The surface this binder covers is a patchwork. An acidic loop sits beside a small greasy area with a lysine at its edge, and a run of tyrosines lies close by, with many exposed backbone groups to hydrogen-bond. The target is a KH type-2 domain-containing protein from a Candidatus Woesearchaeota archaeon, and the binder is a nanobody, which reaches it mainly through its three CDR loops.

Target sequence: MVITLDNNSLRIMSFFKDKTGVTPSNIIINKTSYIFTVSKKDIQKAIGKNAQNIKFLQQKFKKNIIIFELGDDIETTISNFIFPVKLNSILKKGSTLSVLLSNPEDRVKLIRSPAKNTRNLKDVINHYYYNIRNIKLL

Starting binder sequence: EVQLVESGGGLVQAGESLRLSCAASGSTDNILRMGWYRQPPGKQREGVAAITSNGYITYAESVKGRFAISKANAKNTVYLQMNSLRPEDTAVYYCKVGGITTSYWGQGTQVTVSS

Backbone model:
Amino acid sequence: MVITLDNNSLRIMSFFKDKTGVTPSNIIINKTSYIFTVSKKDIQKAIGKNAQNIKFLQQKFKKNIIIFELGDDIETTISNFIFPVKLNSILKKGSTLSVLLSNPEDRVKLIRSPAKNTRNLKDVINHYYYNIRNIKLL
Amino acid sequence: EVQLVESGGGLVQAGESLRLSCAASGSTDNILRMGWYRQPPGKQREGVAAITSNGYITYAESVKGRFAISKANAKNTVYLQMNSLRPEDTAVYYCKVGGITTSYWGQGTQVTVSS
Repeated sequence: MVITLDNNSLRIMSFFKDKTGVTPSNIIINKTSYIFTVSKKDIQKAIGKNAQNIKFLQQKFKKNIIIFELGDDIETTISNFIFPVKLNSILKKGSTLSVLLSNPEDRVKLIRSPAKNTRNLKDVINHYYYNIRNIKLL
Repeated sequence: EVQLVESGGGLVQAGESLRLSCAASGSTDNILRMGWYRQPPGKQREGVAAITSNGYITYAESVKGRFAISKANAKNTVYLQMNSLRPEDTAVYYCKVGGITTSYWGQGTQVTVSS
């Protein structure tokens, strides 16, 4: 299946490019957030010095802004998304991924974050990968 | 464990096409991304194209519009159609597949494009 972007998504991605100089490869839109997928080489340029591009985009769109890179496997994708929170390990059992963090106290950061939270992580994983319906923080 | 068998490389002239295949076998239930990398002579290995299990496709900028990645889900096989080949596309092409925590590399297939 090829993922197709609608006209609204294309306009938002064009604005992102105009402001950051980076063409995102994809956007996921949910009620609270715009989640941009970019290549590794472009991450720092997209974020900007002191996260200035993220701050500008958040003010402009009135949405949380997340910029991340897809990995070559799901563990790497999750690690990239939750950075700077550190991943210890994951385990897939059925359609559920259990995620163990290196520091258990960082669980609160992923639960309470307005942007890099477990709901947005679930949306990312469901968007890119089949057979994964739930993500469980340990 | 996943075994990868690549095929389809060879010598062609500029402007011609080639189609690469990579068939995965073994413990394939958790293959969730398949793709192609290449290593040009004297350069670092670079990503070319990839497809996720939900069908999301990425391309390197240098191959957009000329190369097309696809997969046959029932065969756990990924293909790379390479059209309008240029001498700078000369490289060893590697299949790579990714699962939950582990990635596997193929042995590589040589593509040589003469002018």

Binder residues are numbered straight along the chain shown. On the target, the acidic loop is G71, D72 and D73, the greasy area centers on I74 and I90 beside K92, and the tyrosines are Y128, Y129 and Y130. Every structure and outcome here comes from computation on modelled interfaces; nothing was measured in a lab. Each candidate is compared with the current lead, the best design up to that point.

The first candidate makes one change in CDR1, L32->F. In the starting binder, L32 packs against the target's I74 and Y129. Applied to this binder, L32->F is predicted to be highly beneficial for binding the target, and it becomes the current lead. F32 keeps both contacts and adds K92 and I132, probably because the larger aromatic ring covers more of the surface.

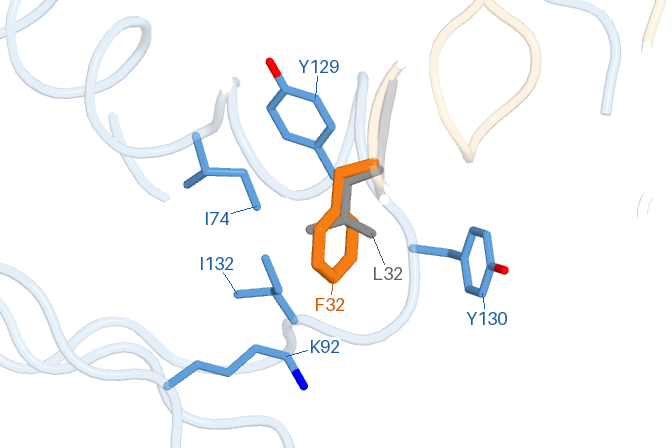
L32->F in close-up, old side chain gray, new one orange and target residues blue, including I74, K92, Y129 and I132. These views use one predicted model apiece and draw its polar contacts as dashes; only those that persist from model to model count as bonds in the text.

Next come two CDR3 changes together, I100->T and S103->M. I100 pairs backbone to backbone with the target's I74 and E75 while its side chain packs on I90 and K92; S103 hydrogen-bonds to D73. Judged against the current lead, the pair is predicted to confer much weaker binding, so the lead stays. T100 keeps the backbone pairing but loses K92, and M103 packs on D72 and D73 without the hydrogen bond. Swapping grease for a polar group at 100 and a polar group for grease at 103 could both hurt; the pair can't say which matters more.

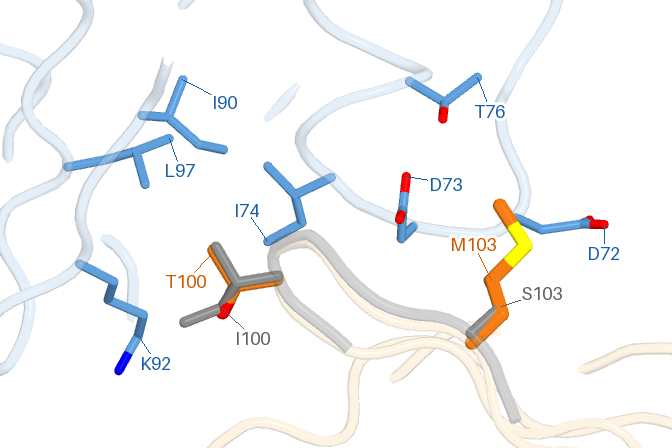
I100->T and S103->M in close-up, with target residues including D72, D73, I74, I90 and K92.

T52->V is a single change in CDR2. The T52 side chain hydrogen-bonds to the backbone of the target's Y128 and packs on Y128 and Y129. If this binder is edited by T52->V, it is predicted to bind the target less strongly, and the lead is unchanged. V52 still packs on both tyrosines. Valine is about threonine's size but has no hydroxyl, so the lost hydrogen bond is the likely reason.

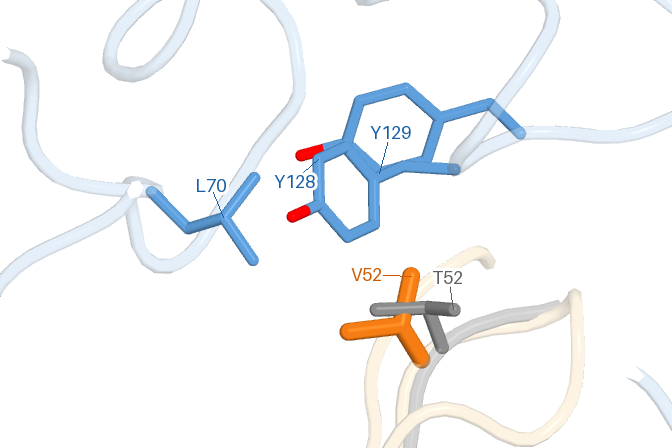
T52->V in close-up, with target residues L70, Y128 and Y129.

G99->P, in CDR3, replaces a residue with no side chain that pairs through its backbone with the target's I74. Predicted outcome for G99->P: a large loss of affinity. The lead holds. The model gives no reliable placement for P99, so there are no new contacts to read, but proline's bulky, rigid ring plausibly disturbs a spot where glycine fits.

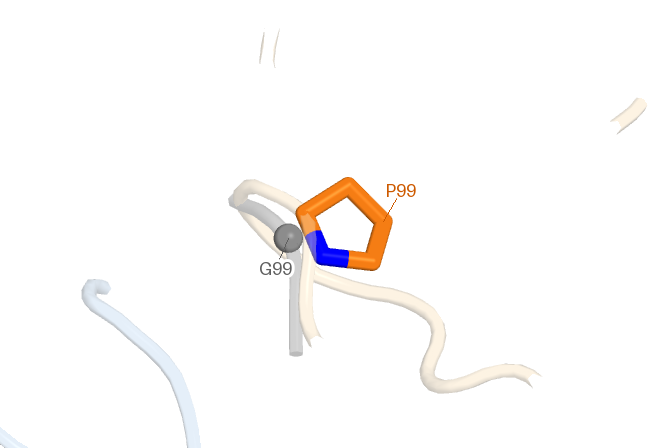
G99->P in close-up, where no target residue is close enough to be drawn.

The next candidate pairs R33->Y in CDR1 with Y56->S in CDR2. R33 forms a salt bridge with the target's D72 and hydrogen-bonds to the backbone of G71. Y56 packs on I3, N26, L70 and Y128 and hydrogen-bonds to S25. Applied to this binder, R33->Y with Y56->S is predicted to be strongly detrimental to binding the target, and it is not carried forward. Neither new residue is placed reliably. The pair gives up a positive charge facing an acid and a large aromatic ring, and the two losses can't be separated here.

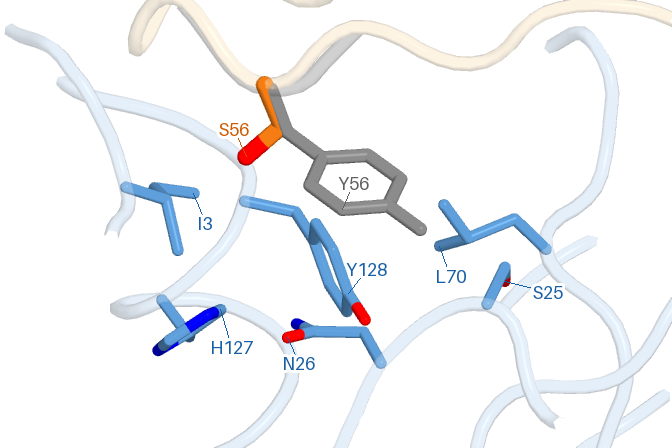
Y56->S in close-up, laid onto the earlier design's pose, with target residues including S25, N26, L70 and Y128.

S53->K changes a small CDR2 residue that hydrogen-bonds to the backbone of the target's Y130 and packs against it. Judged against the current lead, S53->K is predicted to confer improved binding to the target, and it becomes the new lead. K53 packs on Y129 instead. A long, positively charged side chain may suit this tyrosine-rich patch better than a short one, though contacts shift elsewhere too: N30 now hydrogen-bonds to K92, and F32 moves onto L70 and D72.

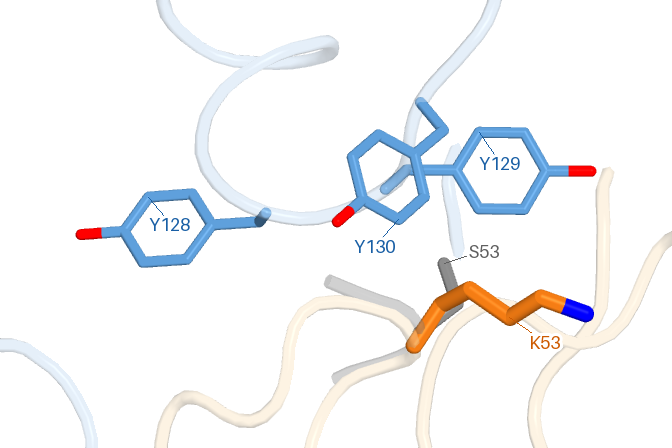
S53->K in close-up, with target residues Y128, Y129 and Y130.

Two CDR1 changes follow, N30->D and F32->L. N30 hydrogen-bonds to the target's K92, while F32 packs on L70, D72, D73, I74, Y128 and Y129. If this binder is edited by N30->D and F32->L, it is predicted to bind the target far less strongly, so the lead remains. Neither new residue has a dependable pose. Losing the broad aromatic ring is a plausible cause, but the pair does not isolate it.

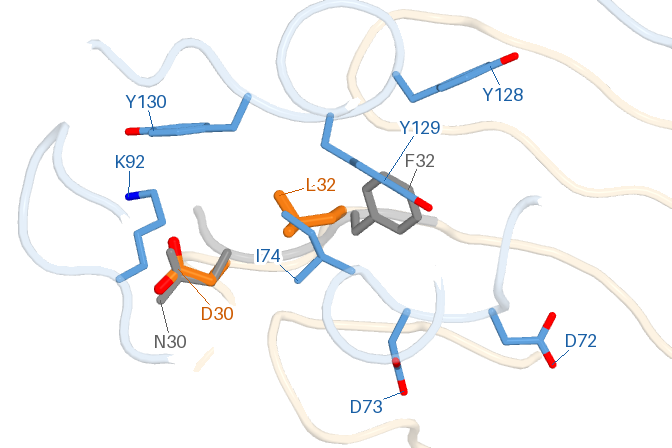
N30->D and F32->L in close-up, with target residues including D72, I74, K92, Y128 and Y129.

G99->L returns to the CDR3 glycine that pairs with the backbone of I74. Predicted outcome for G99->L: a large loss of affinity, and the lead stands. L99 keeps that backbone hydrogen bond, yet N30 loses K92 and F32 loses L70 and D72. As with proline, a side chain of any bulk seems unwelcome here.

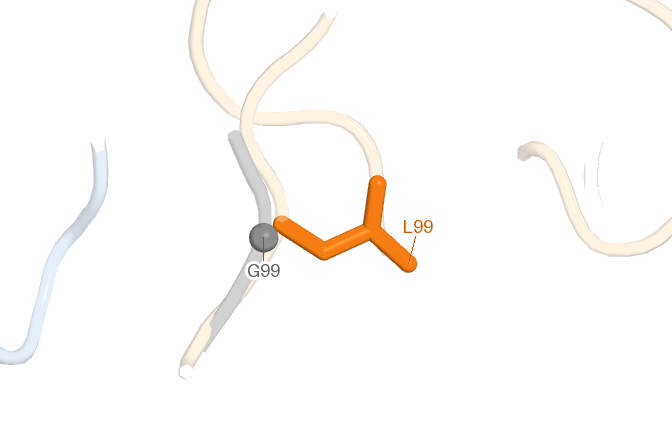
G99->L in close-up, where no target residue is close enough to be drawn.

Now N30->D is paired with Y56->F. N30 hydrogen-bonds to the target's K92; Y56 packs on I3, N26, L70 and Y128 and hydrogen-bonds to S25. Applied to this binder, N30->D with Y56->F is predicted to be beneficial for binding the target, and the pair is carried forward as the current lead. D30 forms a salt bridge with K92, while F56 keeps most of the packing, adds S25 to it and drops the hydrogen bonds. Opposite charges at 30 are a likely help; how much each change contributes is unknown.

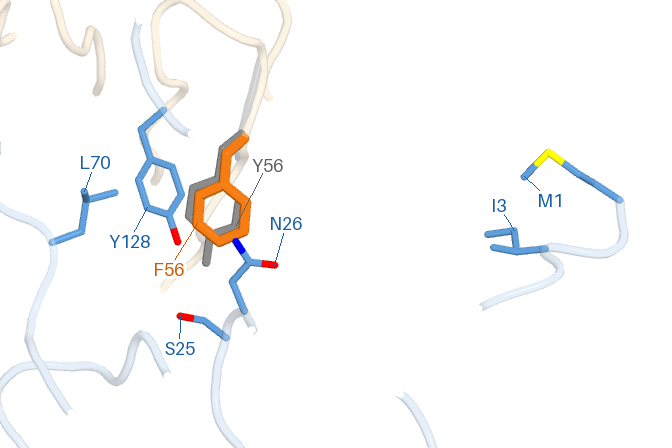
N30->D and Y56->F, with the close-up on position 56 and target residues including S25, N26, L70 and Y128.

T101->Y puts a large aromatic residue in CDR3, where T101 packs on the target's E75 and I90. Judged against the current lead, T101->Y is predicted to confer about the same binding to the target, so the lead is kept. Y101 packs on I90 and L91 and hydrogen-bonds to the backbone of K92, but E75 is lost, as is D30's salt bridge with K92. Gains and losses may simply offset each other.

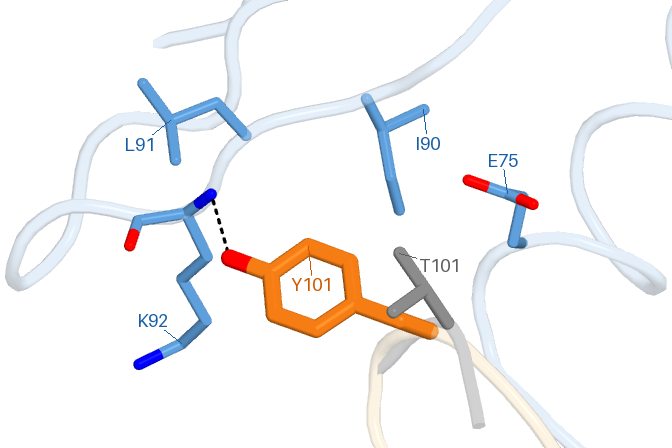
T101->Y in close-up, with target residues E75, I90, L91 and K92.

R33->Q removes the charge from a CDR1 side chain that bridges to the target's D72 and hydrogen-bonds to the backbone of L70 and G71. If this binder is edited by R33->Q, it is predicted to bind the target far less strongly; the lead is unchanged. Q33 still reaches the G71 backbone and packs on D72, but neutral glutamine cannot form the salt bridge, which probably explains much of the loss.

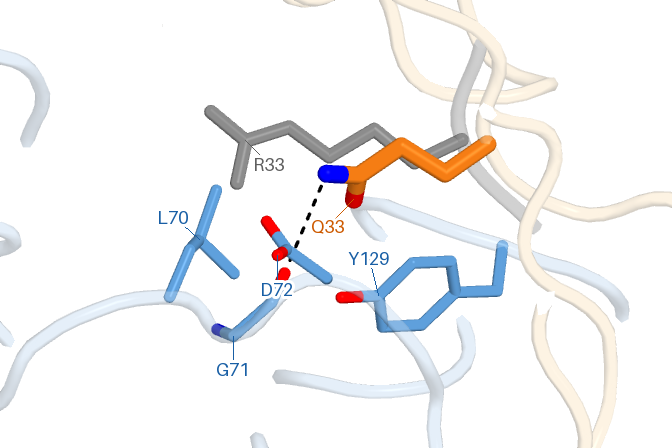
R33->Q in close-up, with target residues L70, G71, D72 and Y129.

D29->S and T101->E are tried together. D29, in CDR1, makes only slight contact with the target's Y129, and T101 packs on E75 and I90. Predicted outcome for D29->S with T101->E: a large loss of affinity, leaving the lead in place. Neither new residue is placed with confidence. A negative charge at 101 close to the target's own E75 is a reasonable suspect, though D29->S may contribute.

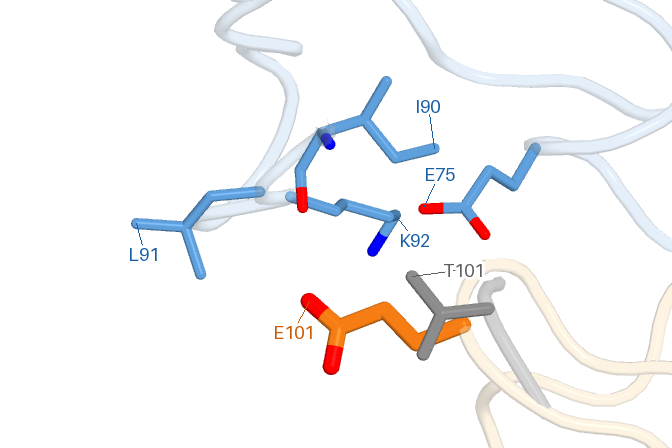
T101->E in close-up, laid onto the earlier design's pose, with target residues E75, I90, L91 and K92.

F32->I swaps the CDR1 ring, which packs on L70, D72, D73, I74, Y128 and Y129, for a smaller branched side chain. Applied to this binder, F32->I is predicted to be strongly detrimental to binding the target, and the lead stays. I32 keeps D73, I74 and Y129 and gains Y130, but loses the rest, and D30's salt bridge with K92 goes too. Isoleucine is greasy enough, but probably too small to cover this area.

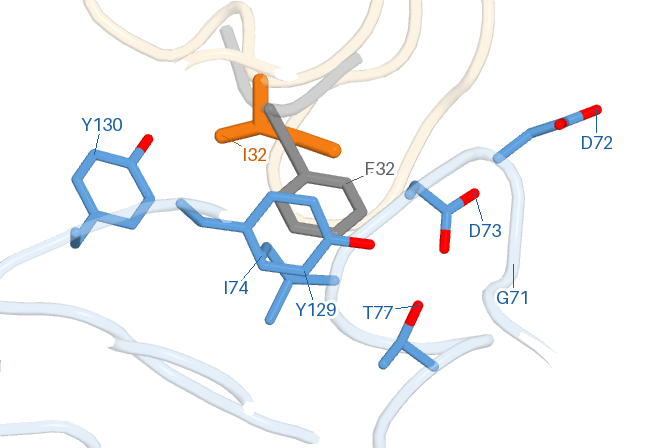
F32->I in close-up, with target residues including D72, D73, I74, Y129 and Y130.

K53->V shortens the CDR2 side chain that packs on the target's Y129 and Y130. Judged against the current lead, K53->V is predicted to confer much weaker binding to the target, and it is set aside. V53 touches only Y129, and N54 nearby loses its backbone pairing with Y128. Valine has neither lysine's length nor its charge, and either could matter.

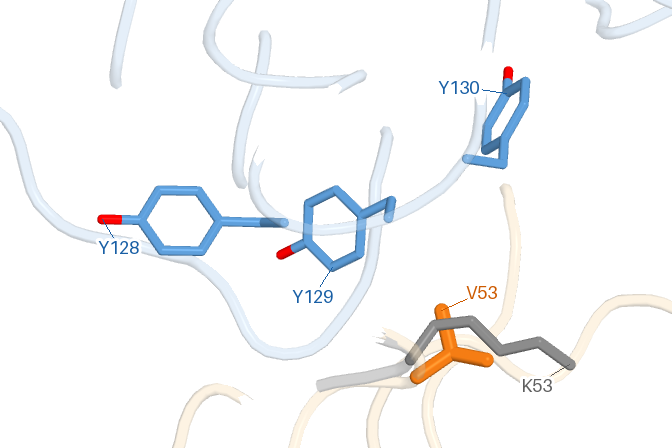
K53->V in close-up, with target residues Y128, Y129 and Y130.

K53->H tests a ring at the same position, again starting from a lysine that packs on Y129 and Y130. If this binder is edited by K53->H, it is predicted to bind the target less strongly, and the lead holds. H53 keeps Y129 but not Y130, and F32 loses L70, D72 and D73. Histidine is shorter than lysine and often uncharged, which fits the drop.

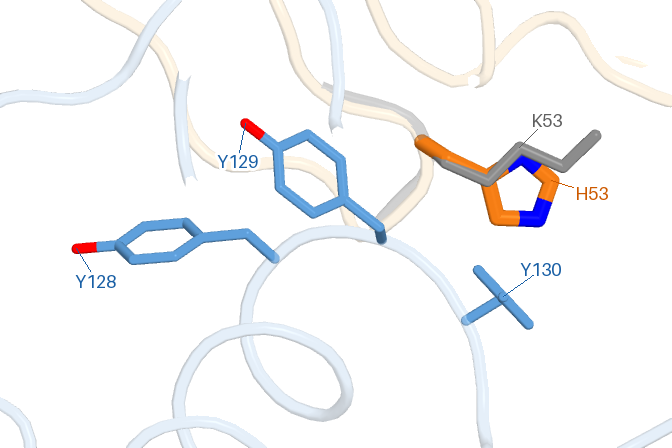
K53->H in close-up, with target residues Y128, Y129 and Y130.

F56->L replaces the CDR2 ring that packs on the target's S25, N26, L70 and Y128. Predicted outcome for F56->L: a large loss of affinity, with no change of lead. L56 packs on I3, N26 and Y128, giving up S25 and L70. Leucine is greasy but lacks the broad, flat ring, which this spot seems to use.

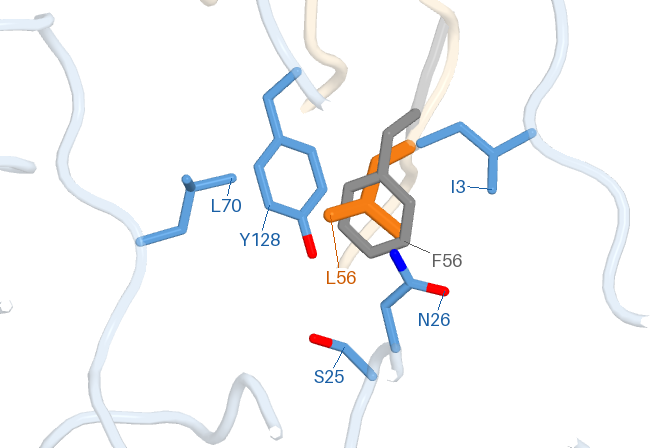
F56->L in close-up, with target residues I3, S25, N26, L70 and Y128.

I100->R puts a long, charged side chain in CDR3, where I100 pairs through its backbone with I74 and E75 and packs on I74, I90 and K92. Applied to this binder, I100->R is predicted to be strongly detrimental to binding the target, so the lead is retained. R100 has no trustworthy placement. A positive charge beside greasy residues and the target's K92 is a likely poor match.

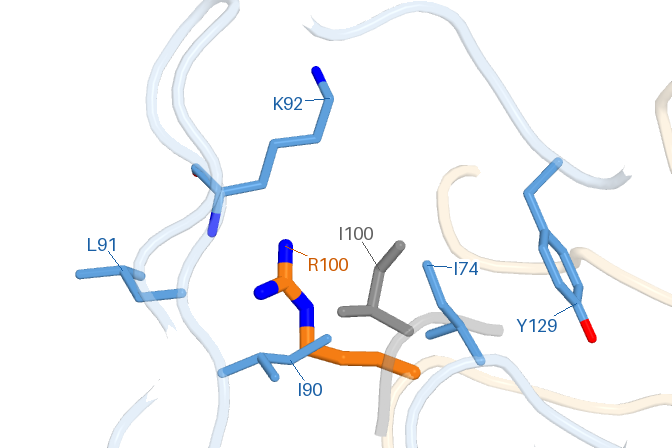
I100->R in close-up, with target residues I74, I90, L91, K92 and Y129.

The best design overall is therefore the lead carrying N30->D, L32->F, S53->K and Y56->F, with a large predicted improvement over the starting binder.

Final binder sequence: EVQLVESGGGLVQAGESLRLSCAASGSTDDIFRMGWYRQPPGKQREGVAAITKNGFITYAESVKGRFAISKANAKNTVYLQMNSLRPEDTAVYYCKVGGITTSYWGQGTQVTVSS

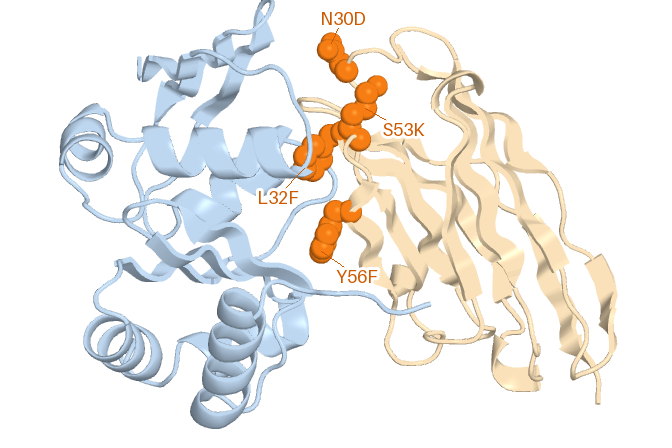
The whole final complex, target pale blue and binder pale orange, with the side chains that differ from the start shown as orange spheres.

What does this target want from a binder? The predictions favor a broad aromatic ring at 32, set over I74, Y129 and the acidic loop: phenylalanine beats leucine there, and isoleucine falls well short. Next to it, they favor arginine at 33 to answer D72; glutamine keeps some contacts but loses the charge pairing. An acid at 30 can pair with K92, although its benefit was only seen together with Y56->F.

In CDR2, position 53 favors a long, positively charged lysine against the tyrosines, ahead of serine, histidine and especially valine. Position 56 wants an aromatic ring near S25, N26 and L70, and leucine is a poor substitute. Whether phenylalanine itself improves on tyrosine is less certain, because that change came with N30->D. Position 52 favors threonine, whose hydroxyl reaches the Y128 backbone.

In CDR3, glycine at 99 is best left alone, since both proline and leucine are predicted to cost a great deal. Position 100 favors a greasy side chain against I74 and I90: arginine fares badly, and threonine did too, though alongside S103->M. Position 101 tolerates threonine or tyrosine about equally, while an acid near E75 looks risky, with the doubt that D29->S came with it. N54 and K96 also make many modelled contacts, N54 with the backbone around the tyrosines and K96 with D72, but neither was varied, so their importance remains an expectation.